# Nanobody design review: an Enterobacterales phage tail assembly protein

The target is a phage tail assembly protein from Enterobacterales.

Target sequence: MSEKNVITLTIGGTDVQFAPTLQAYNKCLNESARDEDIVGAVATYLKRIVVPESRDALARLLLMPGLGAQVAKKINELYAPTVEIEVKA

Starting nanobody, numbered sequentially along the chain: QWQLVESGGGLVQAGGSLRLSCTASGFTVSKYATGWYRQTAGNEREWVAFIYAKGSITYADSVEGRFTISRDNAKNTVYLQMNSLKPEDTAVYYCAALKVLPFTFDSYYYWGQGTPVTVSS

Co-folded model of the target and the binder:
């Protein structure tokens, strides 16, 4: 039996929980590819995937510049793990 | 090449005011989150105030209500108006710009050389 697909990150001593989905991830990629406000697109993505109990903690953390991008990068490392891709000549 | 040049630092009495300027070259301040950090000896740099590309602004709790960040897009310059200064505000103030890459979300800070501010009691 699987539990929730929840990622817990400890950020500055505070636990913040996220439940990423493929839909939210793809929306973030599309919004950031349109560009001009990648920092804003990342913040929106995190707000879409944060569990309700962690919403206030996230809101405080997002006041700090650059923290949203660091959080999203860590989530992507855990949610979409790297596989080896090679080019055949 | 991204460059940031700060000016306006100096010595000021407690309760006084000071205005810092940060002029950018190599990028447009209205397109990237830009703002101010400060650093005291022996400590990590701490954020002070940032203005985001779409104009939203954030302040650290310790300066909210006393400091005001603003942006002049025609001069490609960001300002920090510091009022009601306290000895605790003594630090080197750094202008910073944040570039975040799409997809990977790799983050890069670009820093000025810093402008010292001393608030004497």
């Amino acid at each position: 039996m699987s539990e929730k697909n929840v990622i817990t990150l400890t950020i500055g001593g505070t636990d913040v929980q996220f439940a990423p989905t493929l839909q939210a991830y793809n929306k973030c990629l599309n919004e950031s590819a349109r560009d001009e406000d990648i920092v804003g697109a990342v913040a929106t993505y995190l707000k879409r995937i944060v569990v309700p109990e962690s919403r206030d903690a996230l809101a405080r953390l997002l006041l700090m510049p650059g923290l949203g991008a660091q959080v999203a990068k860590k989530i992507n490392e855990l949610y979409a793990p790297t596989v080896e891709i090679e080019v055949k000549a | 090449q991204w460059q940031l040049v700060e000016s306006g630092g100096g010595l000021v009495q407690a309760g006084g005011s000071l205005r810092l300027s940060c002029t950018a070259s190599g990028f447009t301040v209205s397109k990237y989150a830009t703002g101010w950090y400060r650093q005291t000896a022996g400590n990590e740099r701490e954020w002070v105030a940032f203005i985001y590309a779409k104009g939203s602004i954030t302040y650290a709790d310790s300066v909210e209500g006393r400091f005001t960040i603003s942006r002049d897009n025609a001069k490609n310059t960001v300002y920090l108006q510091m009022n009601s200064l306290k000895p605790e505000d003594t630090a080197v103030y750094y202008c910073a710009a944040l570039k975040v890459l799409p997809f990977t979300f790799d983050s890069y800070y670009y820093w000025g050389q810093g402008t010292p501010v001393t608030v004497s009691s």

All structures and outcomes here are computed predictions, not measurements, and real binding may differ.

## P102R

In the starting binder, P102 of CDR3 rests against target S32 and I38. With arginine in its place, predicted affinity is higher.

R102 lies along target helix residues L29, S32 and A33, and hydrogen-bonds to S32 and the L29 backbone. Target Y25 gains a hydrogen bond from the binder's F103 backbone and packing from F105, while binder K54 stops packing against target D37. A long, flexible side chain probably covers this helix better than proline and may let the neighboring loop settle. P102R becomes the baseline.

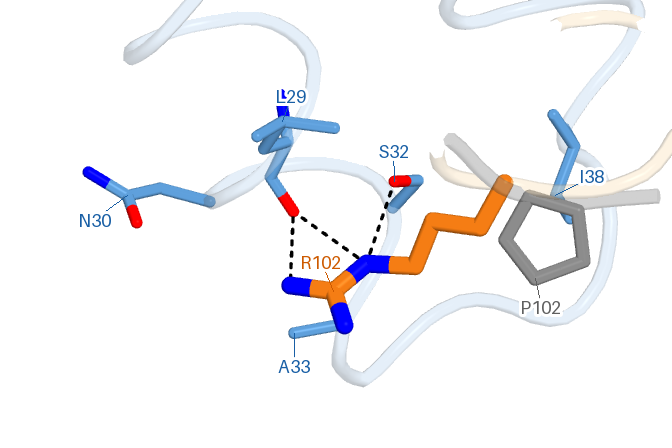
P102R with target L29, N30, S32, A33 and I38, showing the old side chain in gray, the new one in orange and the target residues in blue. In every panel, a dashed line is a polar contact in that particular model; only those that persist from model to model count as bonds in the text.

## F103Y

Binder F103 in CDR3 touches target L29 and hydrogen-bonds through its backbone to target Y25. The tyrosine mutant is predicted to bind about as well as the baseline.

Y103 makes the same contacts, which suggests that the added hydroxyl contributes little. The baseline is unchanged.

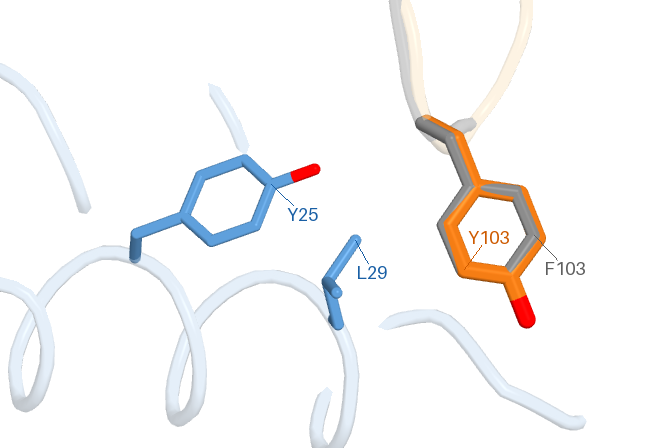
F103Y beside target Y25 and L29.

## K31R/V100Y/R102V/Y109L

Binder K31 in CDR1 forms a salt bridge with target E36. In CDR3, V100 touches target I38, V39 and A69, R102 lies along the target's L29 helix, and Y109 hydrogen-bonds to the backbone of target P65. Editing all four greatly weakens predicted affinity.

No reliable bound arrangement emerges, so the new contacts are unknown. Tyrosine may crowd position 100, valine lacks arginine's reach, and leucine has no hydroxyl to offer the target backbone, but no single edit can be blamed. The set is dropped.

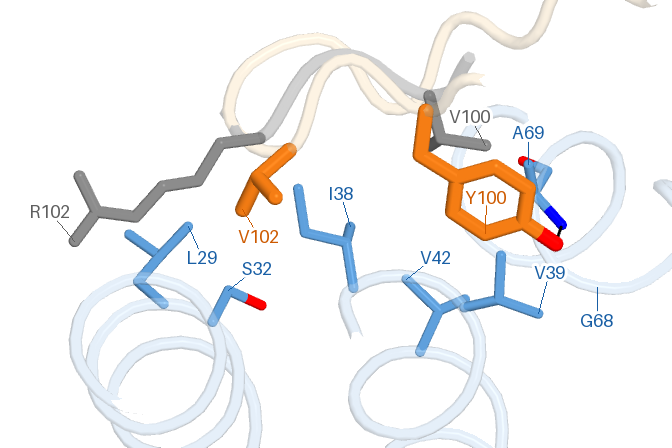
V100Y and R102V with target L29, S32, I38, V39, V42, G68 and A69.

## R102G

This edit removes the binder side chain that spans target L29, S32 and A33. Expected affinity is lower than the baseline's.

G102 only grazes target S32 and I38, and binder F103 and F105 lose their contacts with target Y25. The side chain at 102 therefore seems both to supply packing and to steady the adjoining loop, which glycine would leave more mobile. R102 stays.

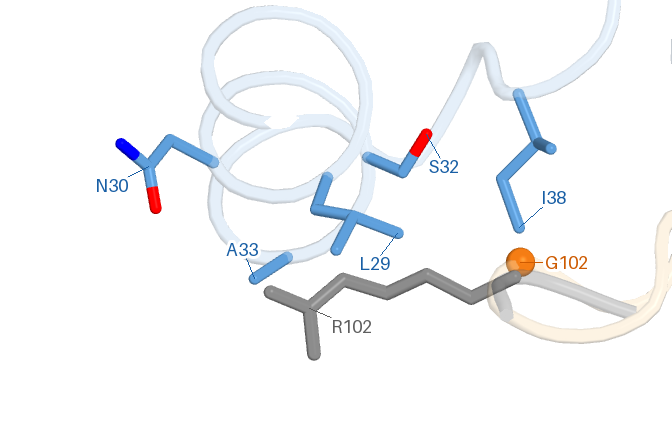
R102G with target L29, N30, S32, A33 and I38.

## T58S

Binder T58 in CDR2 sits against target L63 and hydrogen-bonds to its backbone. The serine mutant is modelled as about an equal binder to the baseline.

S58 keeps the hydrogen bond and loses the packing, so threonine's methyl group appears dispensable at this target loop. The edit is not adopted here.

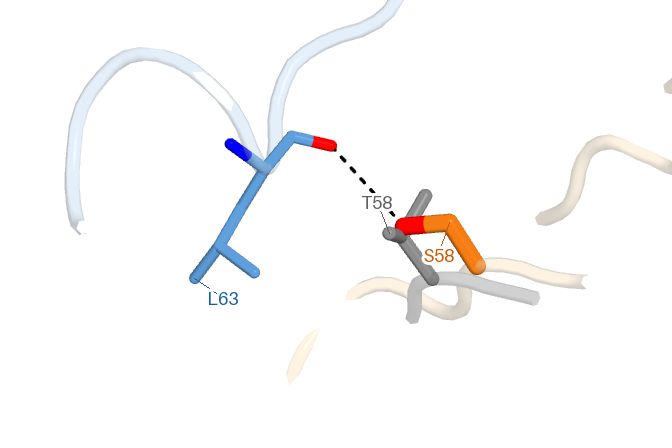
T58S next to target L63.

## T104N

Binder T104 in CDR3 makes only glancing contact with target K73 and N76. Changing it to asparagine leaves predicted affinity about where it is.

N104 is just as peripheral, which probably explains the tolerance. Elsewhere, the salt bridges from binder K31 to target E36 and from binder K54 to target D35 disappear, along with K31's packing, suggesting that these charge pairs add little. T104 stays.

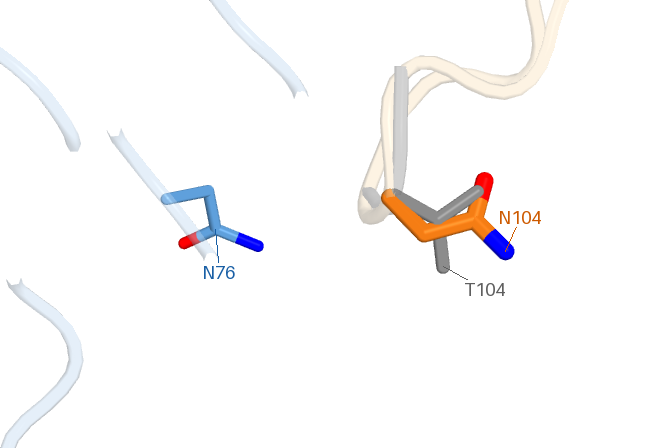
T104N near target N76.

## L98I

Binder L98 in CDR3, which touches target V39, becomes its isomer isoleucine. Computed affinity is similar to the baseline's.

I98 meets target P65 instead, and binder K31 loses its salt bridge with target E36. One nonpolar contact seems to substitute for another with no net benefit. The baseline keeps L98.

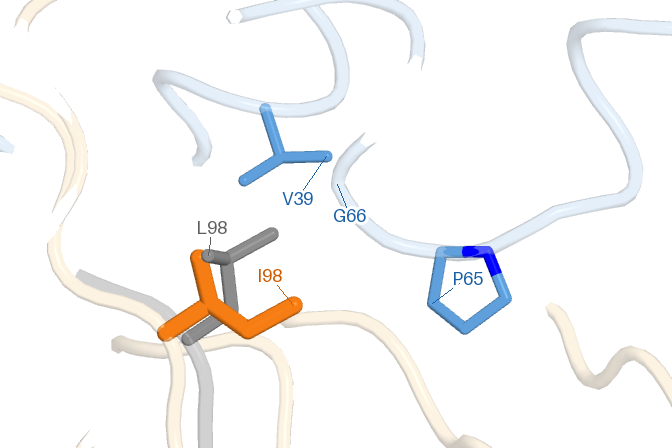
L98I with target V39, P65 and G66.

## Y52V

Binder Y52 in CDR2 leans on target V39. With the much smaller valine there, the mutant is expected to bind about as well as the baseline.

V52 still reaches V39, so this contact does not appear to need an aromatic ring. Binder K54 trades its salt bridge with target D35 for packing against D37, and binder K31 lets go of target E36. Y52 is retained.

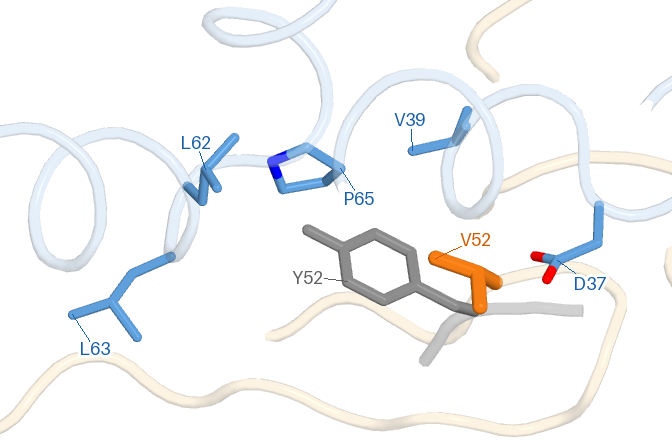
Y52V with target D37, V39, L62, L63 and P65.

## R102M

Methionine replaces the binder arginine that packs along target L29, S32 and A33 and hydrogen-bonds to that helix. The edit leaves modelled affinity essentially as is.

M102 lies against target S32, A33 and I38 without hydrogen bonds. Binder K54 takes over from A53 against target D37, and binder K31 stops packing against target E36. Since methionine matches arginine while proline and glycine fall short, length and flexibility probably matter more than charge. R102 remains in the baseline.

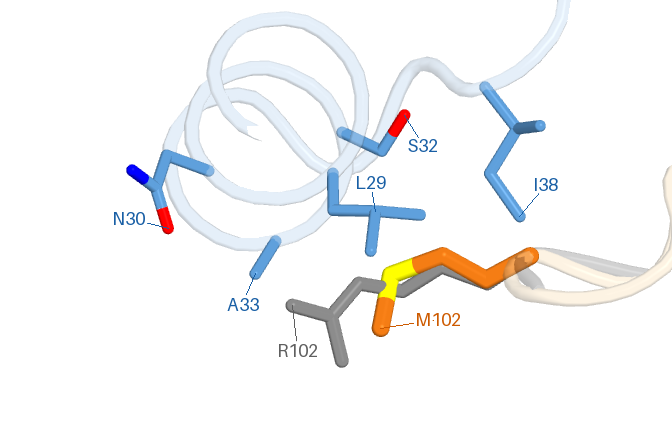
R102M with target L29, N30, S32, A33 and I38.

## S56T/I57T/T58S/F103Y

In the binder's CDR2, S56 and I57 have no persistent target contact, and T58 engages target L63. In CDR3, F103 meets target Y25 and L29. With the four edits together, predicted affinity is higher than the baseline's.

T56 and T57 also form no lasting contact. S58 keeps the hydrogen bond to L63 without the packing, Y103 keeps phenylalanine's contacts, and binder K54 loses its salt bridge with target D35. These contacts do not explain the gain. T58S and F103Y are each neutral alone, so the cause may lie at 56 or 57, or in the combination. All four edits enter the baseline.

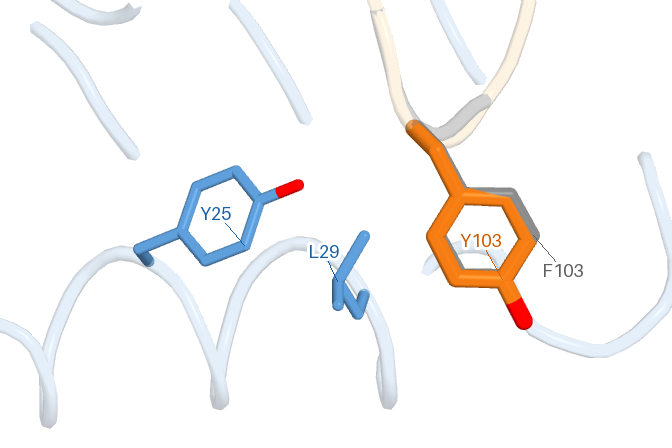
F103Y with target Y25 and L29.

## R102Y

Binder R102 now hydrogen-bonds to the backbones of target L29 and S32, and packs against both and A33. The tyrosine mutant is predicted to be a far worse binder than the baseline.

It cannot be placed on the target with confidence. Loss of charge is an unlikely cause, since methionine is tolerated on the previous baseline. More plausibly, a broad, rigid ring cannot fit where a slender chain bends along the helix. The edit is discarded.

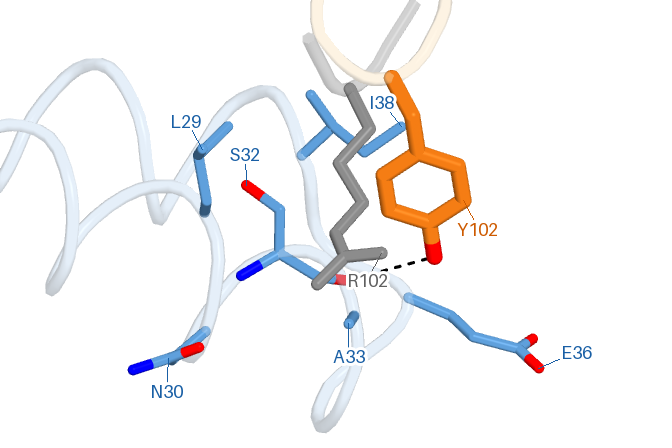
R102Y with target L29, N30, S32, A33, E36 and I38.

## D106W

Binder D106 in CDR3 forms a salt bridge with K73 on a target helix. Substituting tryptophan weakens expected affinity.

W106 rests against K73 but cannot balance its positive charge. Packing apparently does not make up for this salt bridge, which seems more valuable than those made by binder K31 and K54. D106 is kept.

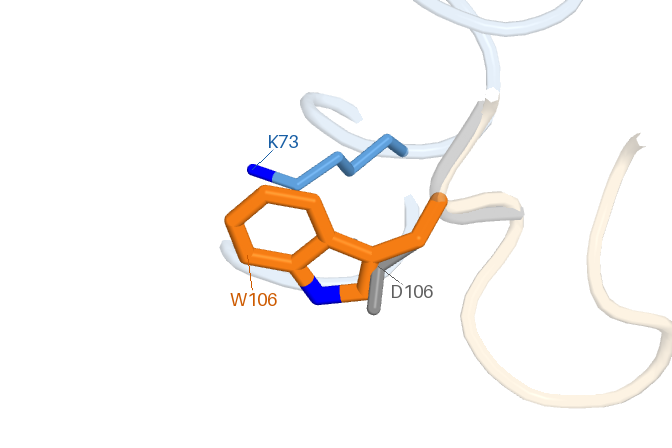
D106W beside target K73.

## Y32R/L98I/R102H/F105M

Binder Y32 in CDR1 brushes target D35, L98 touches target V39, and R102 follows the target's L29 helix. Binder F105 in CDR3 nestles among target Y25, C28, V42, A72, K73 and N76. With all four replaced, computed affinity is far below the baseline's.

The mutant has no dependable binding geometry. Histidine puts a ring at 102, where tyrosine fares badly, and methionine removes the ring at 105. Either could contribute, although neither is isolated from the other or from Y32R. L98I, neutral alone earlier, is a weaker suspect. None is carried forward.

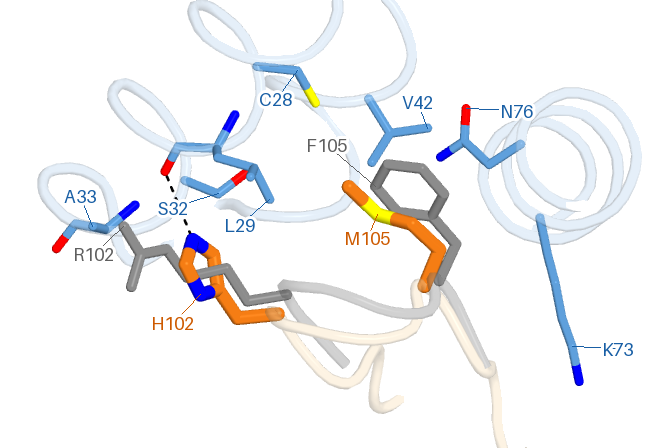
F105M and R102H with target C28, L29, S32, A33, V42, K73 and N76.

## F105R

Here only binder F105 changes, in its pocket between target Y25, C28, V42, A72, K73 and N76. The arginine mutant is modelled as a much poorer binder than the baseline.

No trustworthy complex is predicted. Burying a charge in a largely nonpolar pocket, next to the target's positive K73, is likely to be costly, as is giving up the ring's packing. F105 stays.

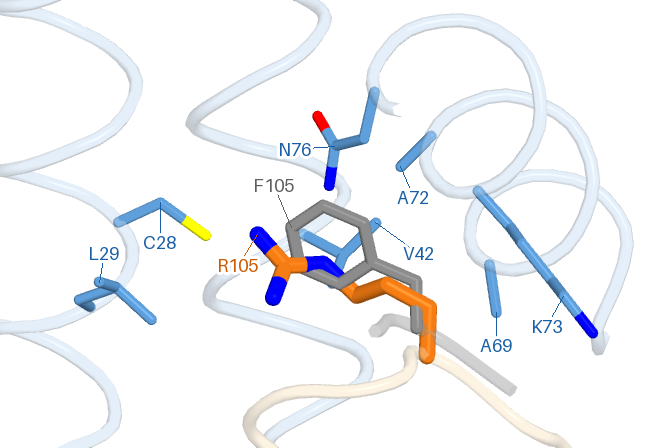
F105R with target C28, L29, V42, A69, A72, K73 and N76.

## Y32G

Binder Y32 in CDR1 only just reaches target D35. Reducing it to glycine improves predicted affinity.

G32 has no stable target contact, and some packing is lost: binder V100 with target V39, R102 with target L29, and F105 with target N76. The contacts do not account for the improvement. Removing a bulky, little-used ring might let the loops settle more comfortably, but that is conjecture. Y32G joins the baseline.

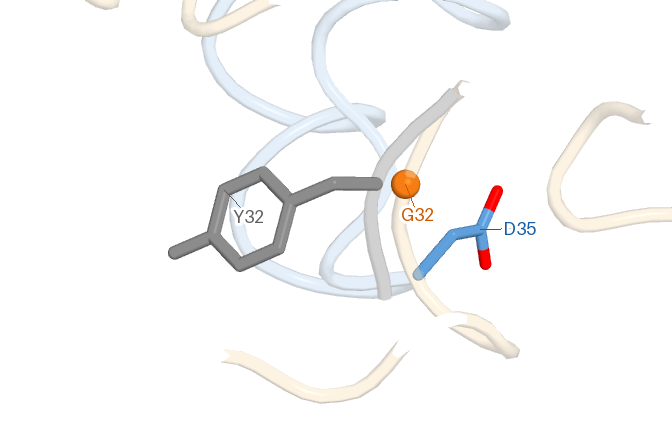
Y32G near target D35.

## F50Y/Y52F/S58T/F105W

In the binder's CDR2, F50 touches target P65, Y52 touches target V39, and S58 packs against target L63 and hydrogen-bonds to its backbone. Binder F105 sits among target Y25, C28, V42, A72 and K73. After these four chemically conservative edits, expected affinity is far lower than the baseline's.

The edited positions keep their contacts, with F52 also reaching target P65 and W105 reaching target Y45. Binder A33 and L98 gain packing against P65, and binder V100 regains target V39. However, binder W47 leaves P65, and the hydrogen bonds from binder Y103 to target Y25 and from binder Y109 to the P65 backbone are lost.

Extra bulk at 105 or 50 may shift the binder enough to break those bonds, though the edits cannot be separated. Added packing evidently does not guarantee a better fit. The baseline stands.

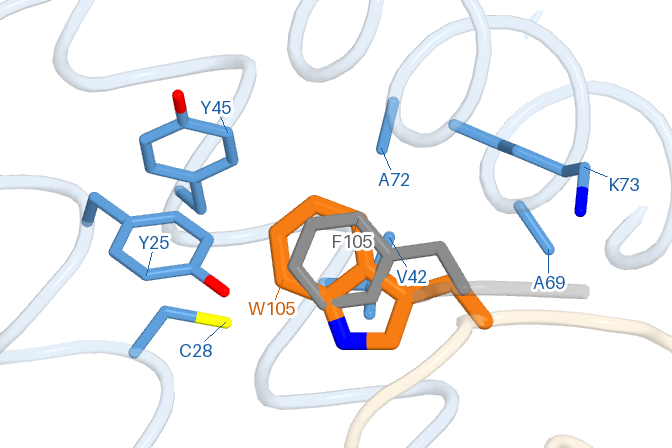
F105W with target Y25, C28, V42, Y45, A69, A72 and K73.

## Y32G/S56T/I57T/T58S/P102R/F103Y

The best design overall carries these six edits. It is predicted to bind far better than the starting nanobody, and its interface is modelled with confidence.

Final sequence: QWQLVESGGGLVQAGGSLRLSCTASGFTVSKGATGWYRQTAGNEREWVAFIYAKGTTSYADSVEGRFTISRDNAKNTVYLQMNSLKPEDTAVYYCAALKVLRYTFDSYYYWGQGTPVTVSS

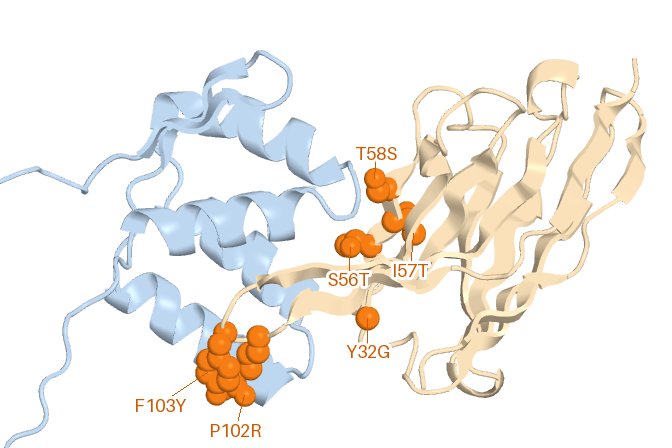
The whole final complex, with the target in pale blue, the binder in pale orange and the side chains that differ from the start as orange spheres.

## What this target wants from a binder

The predictions favor a CDR3 fitted closely to the target's helices. Binder position 105 suits phenylalanine, in the pocket formed by target Y25, C28, V42, A72 and K73. Position 102 calls for a long, flexible side chain, arginine or methionine, across target S32, A33 and I38. Aspartate at 106 pairs with target K73. Either phenylalanine or tyrosine serves at 103, covering target L29 while its backbone bonds to target Y25.

A second patch holds the target's L63–G66 loop. Binder Y37, W47 and F50 surround target P65 with aromatic rings, while S58 and Y109 hydrogen-bond to the loop's backbone. Serine and threonine both work at 58; the other residues in this patch are not tested individually.

The predictions tolerate binder Y52V, L98I and T104N. They also favor glycine over tyrosine at 32, and the combination containing T56 and T57, so positions without direct contacts deserve attention. They disfavor proline, glycine or tyrosine at 102, arginine at 105, and trading the salt bridge at 106 for bulk. Tryptophan or methionine at 105 also warrants caution, although each appears only alongside other edits.